# Antibody Fv design against a bacterial DUF5615 domain-containing protein

Target: MKLLLDENLPKGLKQHFPEHEIYTVRDMGWQGKKNGELLMLMMADNFNVLITFDKNLRHQQNFAKYPIAVLVLNAWGNSMPFLEPLLPQMRETLSRSLPTGATVVSLS

Starting Fv, heavy chain (HC) and light chain (LC), each numbered sequentially: VH: QVQLVQSGAEVKKPGSSVKVSCKASGGSVSNFRTSWVRQAPGQGLEWMGGILLLIDEINYAQKFQGRVTITADESTSTAYMELSSLRSEDTAVYYCARKTPGEPDVLAIWGQGTMVTVSS VL: DIQMTQSPSTLSASVGDRVTITCRASRDIDEDVAWYQQKPGKAPKLLIYLANKLQSGVPSRFSGSGSGTEFTLTISSLQPDDFATYYCQQYFDAEGLTFGGGTKVEIK

Backbone model:
């Protein structure tokens, strides 16, 4: 799949998903874009999944009209030590068909 | 494959304006940023600005603020760059350029260039 | 604006030589560097993006390296077709793209 890392996530996550095509918001030049703008840009560039730490994203947009899956990371912080325990579930979740809209990844 | 075809060479007087067109074939003008880059004879490349209609975004390099206007027309798949108050220093080749769809924001696709000569 | 300082400005080399061109950014720009080749009367041609990723159709003798503030374009064995001017370019700031001053590679 084609994955976009939201700008509040560490770029070190990229190396943990070698089976996917993965870019950051900054790689694409999309830093600072509003969530609706970001989803339109992702659709135009054939992205499948947004990976984010922003749990409020699902409340700010109607994802029913955008065929974009959003993977919301639920952790104490957004640095690699906090995110590394989520990697197994992230990889499993990304290995299957994802619904449009938000899917939350947690340890518990 | 997207191709960018630009308008022909122009000779202009100081103080006038020039409007260069860039027509995209085989792709949308709205969905991807069209950037404008110029090159004076024997000199390097200068980014002037760009337009991304999908999100109503237009950006100008600080050097050209107030003199450059960048627009696009979705119905003709054409982007435009207009430079006003021309001076002899504005003599250059003007390029339009775009990224490859689906890839990072690098200038992979270039028009052939438009020579603009400003002379009295 | 992010300044890109490119060196050398001119380089004399022979066919078969290893050529190295350096570009320095005025701030940390991660890997958001592209390299272009330009021949007289022609538009620039993209060679490298994301500091080290080879554009499709570019010969494998071209390679890029670096991250942060220091970046290098290398031609492992110079060919007759490689006598040209080379530019680095940052796209870390998508609203303020900047190019290096160029390196003209001339036949010795």
């Amino acid at each position: 799949m084609k994955l976009l890392l939201d700008e509040n996530l560490p770029k070190g996550l990229k190396q943990h998903f070698p089976e996917h095509e993965i870019y950051t918001v900054r790689d694409m030049g999309w830093q600072g874009k509003k969530n609706g703008e970001l989803l339109m840009l992702m659709m135009a560039d054939n992205f499948n999944v947004l990976i984010t730490f922003d749990k409020n994203l699902r409340h700010q947009q109607n994802f029913a009209k955008y065929p974009i899956a959003v993977l919301v990371l639920n952790a104490w912080g957004n640095s690699m030590p906090f995110l590394e325990p989520l990697l197994p579930q992230m990889r499993e979740t990304l290995s299957r068909s994802l619904p449009t809209g938000a899917t939350v990844v947690s340890l518990s | 494959q997207v191709q960018l075809v630009q308008s022909g060479a122009e000779v202009k007087k100081p103080g006038s304006s020039v409007k260069v067109s860039c027509k995209a074939s085989g792709g949308s003008v709205s969905n991807f940023r069209t950037s404008w880059v110029r090159q004076a004879p024997g000199q390097g490349l200068e980014w002037m600005g760009g337009i991304l209609l999908l999100i109503d975004e237009i950006n100008y390099a600080q050097k050209f603020q107030g003199r450059v206007t960048i627009t696009a027309d979705e119905s003709t798949s054409t982007a435009y760059m207009e430079l006003s108050s021309l001076r002899s220093e504005d003599t250059a080749v003007y390029y339009c350029a775009r990224k490859t769809p689906g890839e990072p924001d690098v200038l992979a696709i270039w028009g052939q260039g438009t020579m603009v000569t400003v002379s009295s | 604006d992010i300044q890109m300082t490119q060196s050398p400005s001119t380089l004399s080399a022979s066919v078969g030589d290893r050529v190295t061109i350096t570009c320095r950014a005025s701030r940390d720009i991660d890997e958001d560097v592209a390299w272009y080749q330009q021949k007289p009367g022609k538009a620039p041609k993209l060679l490298i993006y994301l500091a080290n990723k080879l554009q499709s159709g570019v010969p494998s003798r071209f390679s890029g390296s670096g991250s942060g503030t220091e970046f290098t374009l290398t031609i492992s064995s110079l060919q007759p077709d490689d006598f040209a001017t080379y530019y680095c370019q940052q796209y870390f700031d998508a609203e303020g793209l900047t190019f290096g001053g160029g390196t003209k590679v001339e036949i010795k």

All structures and binding effects here are computed, not measured, and may be mistaken.

## CDR-H2 and CDR-L3

The first trial swaps HC I to V at position 55, LC F to Y at position 92 and LC G to N at position 96. With these introduced, the predicted verdict for binding is improvement. HC V55, though smaller, still rests against target K33, E37 and L41. LC Y92 keeps the contact with target R26 and the backbone hydrogen bonds to R26 and Q31, while LC 96 stays clear of the target. Elsewhere, HC R33 trades an approach to the like-charged target K33 for a hydrogen bond to the target G29 backbone. That may help, but no single swap can be credited. The variant becomes the current lead.

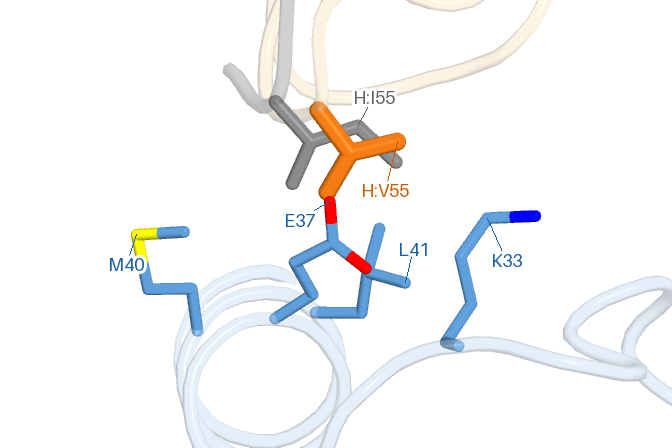
HC I to V at position 55 beside target K33, E37, M40 and L41, with the old side chain gray, the new one orange and target residues blue. In every panel, a dashed line is a polar contact in that particular model; the discussion ignores those that don't recur across predictions.

With HC L to H at position 52, the modelled grip on the target loosens. Leucine lies against target L41, whereas histidine only grazes it, and HC R33 loses its bond to target G29. A polar ring probably makes a poorer partner for this nonpolar side chain. The swap is dropped.

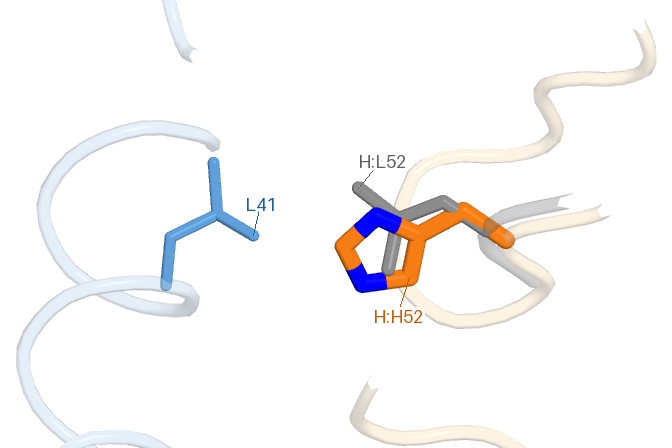
HC L to H at position 52, with target L41.

## The heavy-chain loops and their light-chain neighbors

The next trial makes three HC swaps: F to Y at position 32, V to N at position 55 and P to I at position 104. The predicted outcome is a large loss of binding. In the current lead, these positions meet target D45, the K33/E37/L41 patch and Y23/D27, respectively. The variant cannot be placed reliably on the target, so the cause is unresolved and the lead stands.

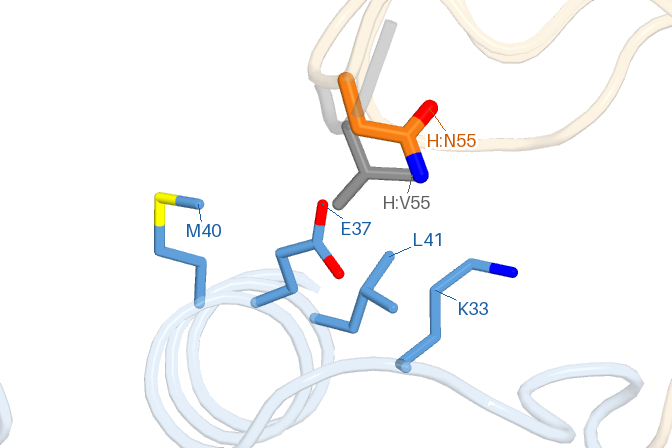
HC V to N at position 55, laid onto the earlier design's pose, with target K33, E37, M40 and L41.

If HC G to P at position 102, LC L to V at position 50 and LC Y to F at position 92 are introduced, the computed verdict is severe impairment. No trustworthy complex emerges. The backbone of HC G102 normally bonds to target K2 and D45, and proline, which restricts the backbone and lacks an amide hydrogen, could disrupt this. LC L50 only brushes target D27, and LC F92 restores the starting residue. None is tested alone, and none is kept.

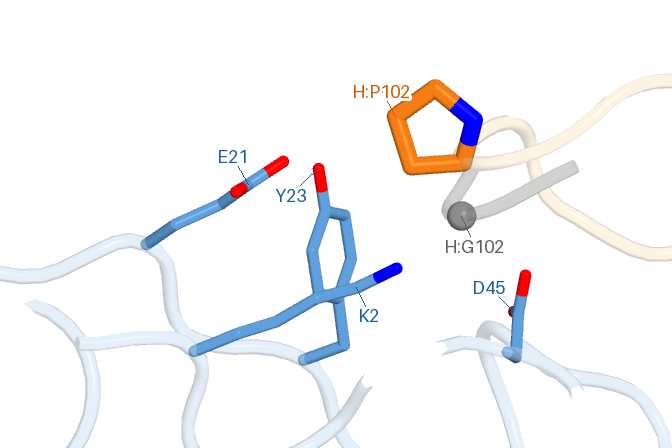
HC G to P at position 102, with target K2, E21, Y23 and D45.

Another variant carries HC L to W at position 54, HC G to Y at position 102 and LC Y to D at position 92. Its predicted grip loosens sharply. Bulky rings replace the leucine against target M40 and L41 and the glycine beside target K2 and D45, while the ring against target R26 is removed. Crowding is plausible, but the binding position is too uncertain to show it. The current lead is unchanged.

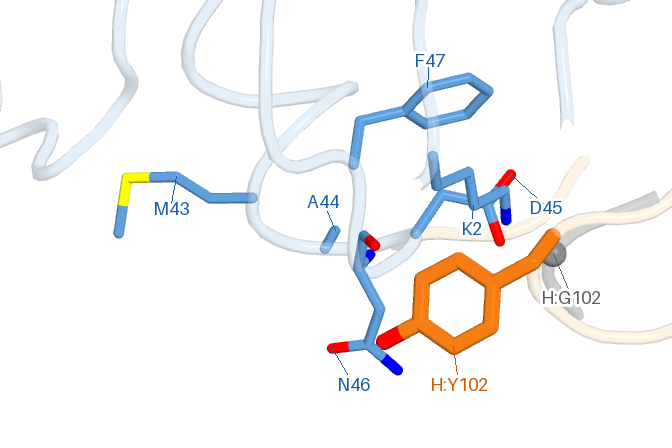
HC G to Y at position 102, laid onto the earlier design's pose, with target K2 and M43 through F47.

For HC R to Q at position 33, HC V to Y at position 55 and LC Y to Q at position 92, the expected outcome is a large loss of binding. The swaps remove the arginine bonded to target G29, enlarge the residue facing target L41 and take the ring away from target R26. With no dependable model of the complex, their effects cannot be separated. All are discarded.

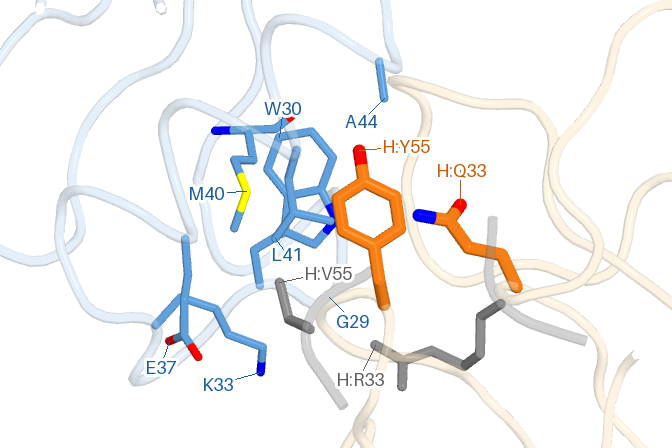
HC V to Y at position 55 and R to Q at position 33, laid onto the earlier design's pose, with target G29, W30, K33, E37, M40, L41 and A44.

## The target surface from G29 to L41

If HC L to F at position 54 is introduced, the predicted verdict is impairment. Phenylalanine meets target M40 and L41 just as leucine does, and HC R33 moves back toward target K33. These contacts do not clearly explain the loss, though a flat ring may fit less well than a branched chain. Leucine stays.

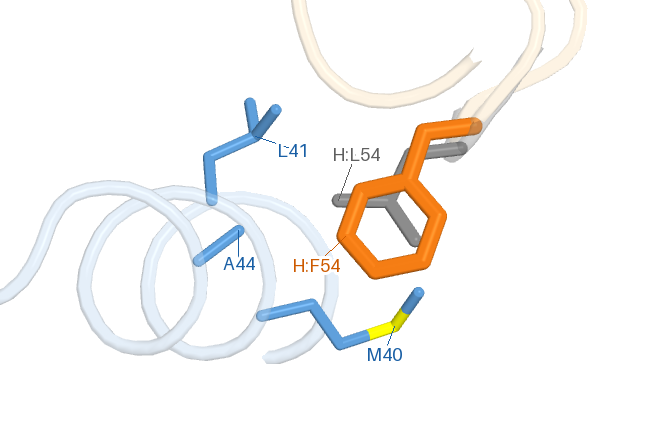
HC L to F at position 54, with target M40, L41 and A44.

With HC V to F at position 55, the computed grip loosens greatly. The ring still reaches target K33, E37 and L41, but HC L52 and L54 lose contact with target L41, and HC F32 leaves target D45. The extra bulk appears to prop the neighboring residues away from the surface. Valine stays.

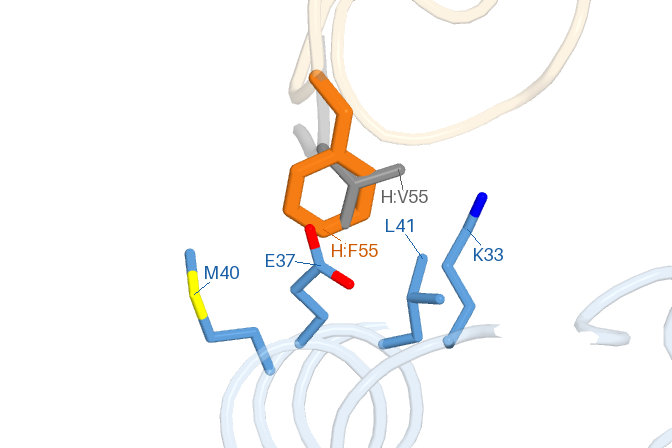
HC V to F at position 55, with target K33, E37, M40 and L41.

The predicted outcome of HC R to Y at position 33 is a large loss of binding. Arginine donates a hydrogen bond to the target G29 backbone, and the tyrosine variant finds no convincing position on the target. Arginine's flexible reach and hydrogen-bonding tip probably matter here, so it is retained.

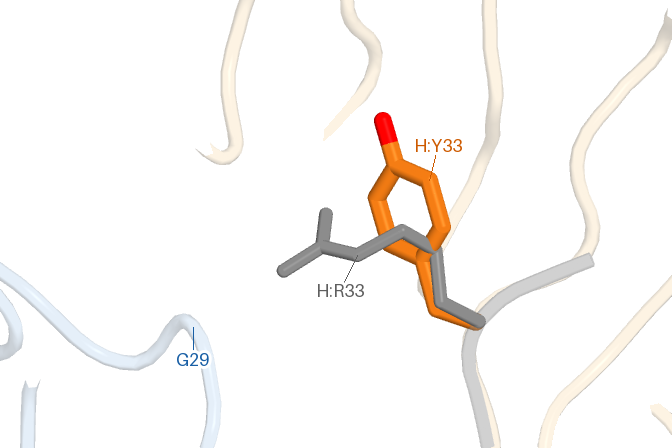
HC R to Y at position 33, with target G29.

## CDR-L1 and CDR-H3

If LC D to Y at position 32 is introduced, the modelled verdict is improvement. The aspartate sits close to target D27, a pairing of like charges. Tyrosine instead hydrogen-bonds to target T24 and D27 and lies against R26 and D27. Replacing a repulsion with a neutral ring and a hydroxyl likely accounts for the gain. It comes despite HC R33 nearing target K33, LC E31 nearing target D27, and some lost packing at HC P104 and LC D30. This variant becomes the current lead.

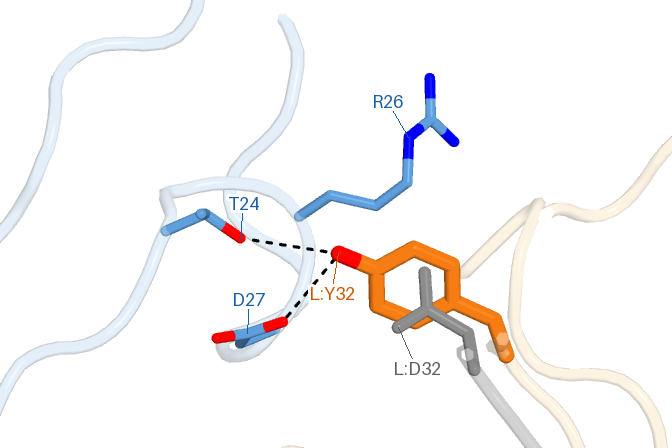
LC D to Y at position 32, with target T24, R26 and D27.

Three HC swaps follow: V to I at position 55, G to S at position 102 and D to P at position 105. The variant's predicted grip loosens. HC I55 touches the same residues as valine, and HC S102 adds hydrogen bonds to target D45 and N46. However, HC P105, with no amide hydrogen, loses the backbone bond to target D27 as well as the contact with G29. Also gone are the HC R33 bond to target G29, the HC L52 contact with target L41 and the LC D30 salt bridge to target K11. The losses seem to outweigh the new bonds, and the lead stands.

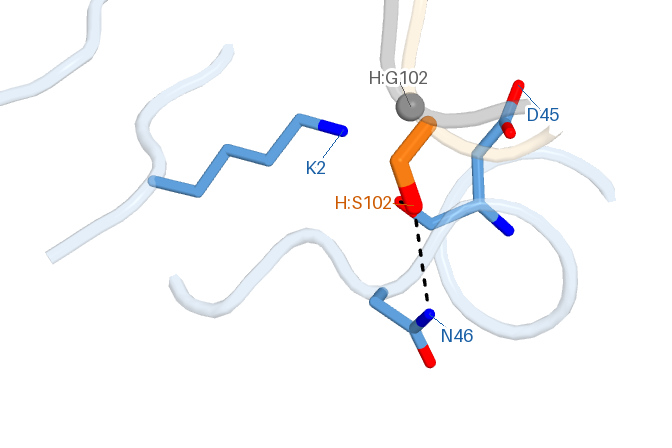
HC G to S at position 102, with target K2, D45 and N46.

For HC E to Y at position 103, HC P to W at position 104 and LC Y to L at position 91, the computed outcome is a loss of binding. HC 103 only skims the target with either side chain, and LC 91 makes no lasting contact. HC W104 reaches target D27 as well as Y23, and the HC G102 backbone gains a bond to target Y23. The contacts do not account for the loss, and the swaps are dropped.

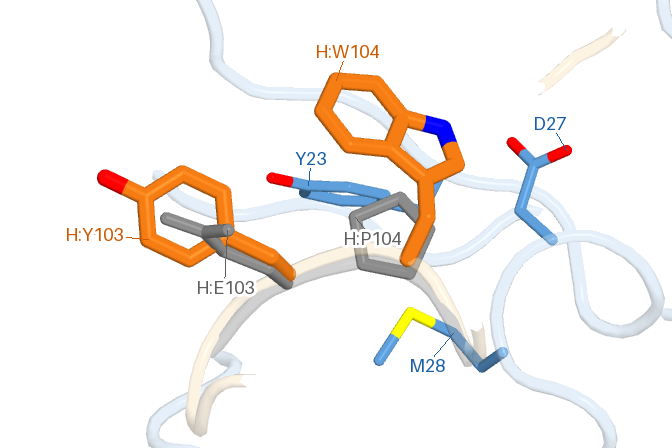
HC P to W at position 104 and E to Y at position 103, with target Y23, D27 and M28.

If HC P to W at position 104, LC Y to W at position 32 and LC Y to R at position 91 are introduced, the predicted verdict is severe impairment. HC W104 again spans target Y23 and D27, and LC R91 bonds to the target R26 backbone. LC W32 keeps the contact with R26 but loses the hydrogen bonds to target T24 and D27. The missing hydroxyl is a plausible contributor, although this trial does not isolate it. The current lead is retained.

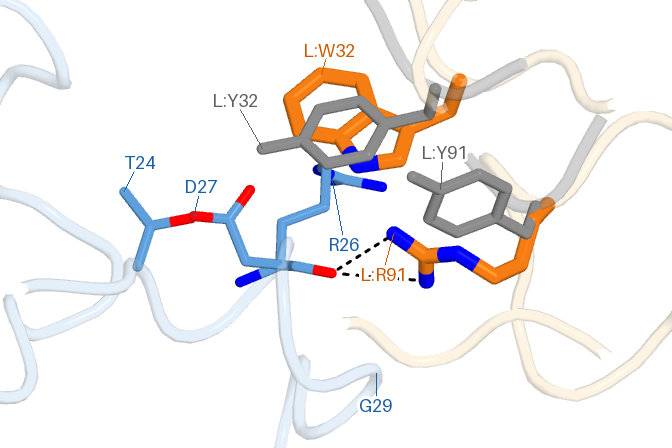
LC Y to W at position 32 and Y to R at position 91, with target T24, R26, D27 and G29.

## CDR-H1, CDR-L1 and CDR-H2

With HC F to Q at position 32, HC R to W at position 33 and LC E to L at position 31, the expected grip loosens sharply. HC Q32 replaces packing against target D45 with a hydrogen bond. HC W33 only grazes target G29, forfeiting the backbone bond, and LC L31 gives up the salt bridge to target K11. Relief of like-charge pairings at both positions apparently does not compensate. None of the swaps is kept.

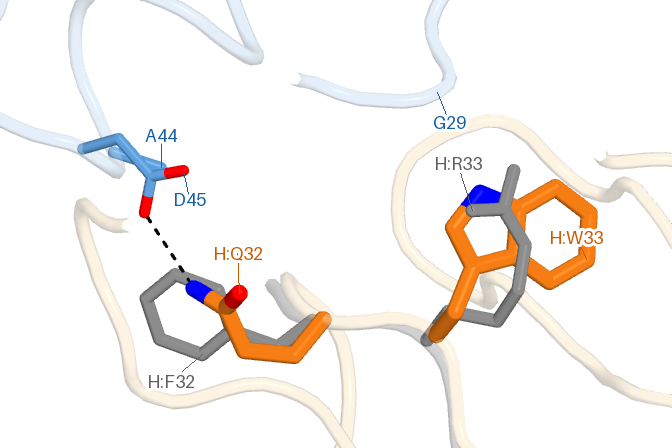
HC R to W at position 33 and F to Q at position 32, with target G29, A44 and D45.

The predicted outcome of HC V to E at position 55 is a loss of binding. Glutamate still touches target E37 and L41, but it loses contact with target K33 and sets its negative charge beside E37. Repulsion, and a charge next to nonpolar L41, probably explain the result. Valine is retained.

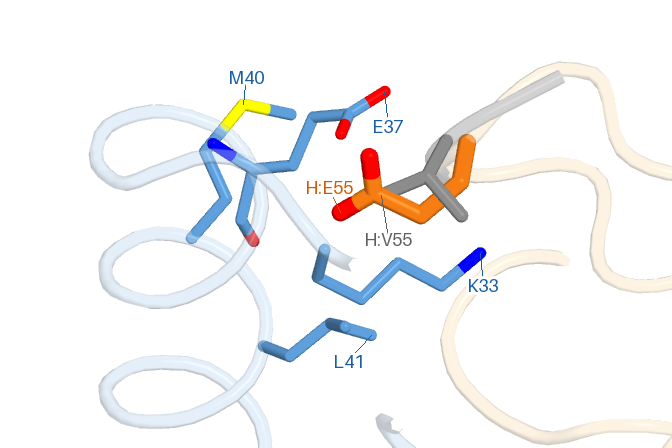
HC V to E at position 55, with target K33, E37, M40 and L41.

## The whole interface

The best design carries HC V55 and LC Y32, Y92 and N96. It is predicted to bind far better than the starting Fv, with a confidently modelled interface.

Final sequence: VH: QVQLVQSGAEVKKPGSSVKVSCKASGGSVSNFRTSWVRQAPGQGLEWMGGILLLVDEINYAQKFQGRVTITADESTSTAYMELSSLRSEDTAVYYCARKTPGEPDVLAIWGQGTMVTVSS VL: DIQMTQSPSTLSASVGDRVTITCRASRDIDEYVAWYQQKPGKAPKLLIYLANKLQSGVPSRFSGSGSGTEFTLTISSLQPDDFATYYCQQYYDAENLTFGGGTKVEIK

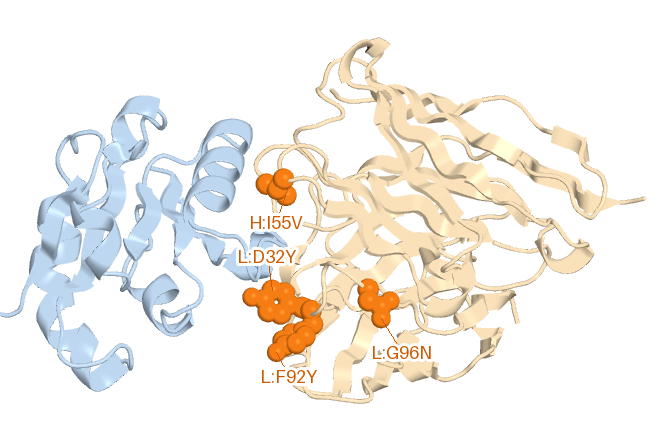
The final complex, with the target pale blue, the binder pale orange and side chains that differ from the start as orange spheres.

Around target M40 and L41, the predictions favor modest aliphatic side chains: leucine at HC 52 and 54, and valine at HC 55. They disfavor histidine at 52, phenylalanine at 54 or 55, and an acid beside target E37. At target T24, R26 and D27, they favor a neutral ring with a hydrogen-bonding tip, LC Y32, over an acid. LC Y92 also lies against R26, though its own contribution is not isolated.

The favored design keeps HC R33 bonded to the target G29 backbone, and every variant replacing it is predicted to bind far worse. It also keeps backbone bonds from HC G102 to target K2 and D45 and from HC D105 to target D27. Proline at either position looks risky, though it is tried only in combination. Complementary charges complete the modelled interface: HC E57 with target K33, HC K99 with target D45, and LC D30 and E31 with target K11.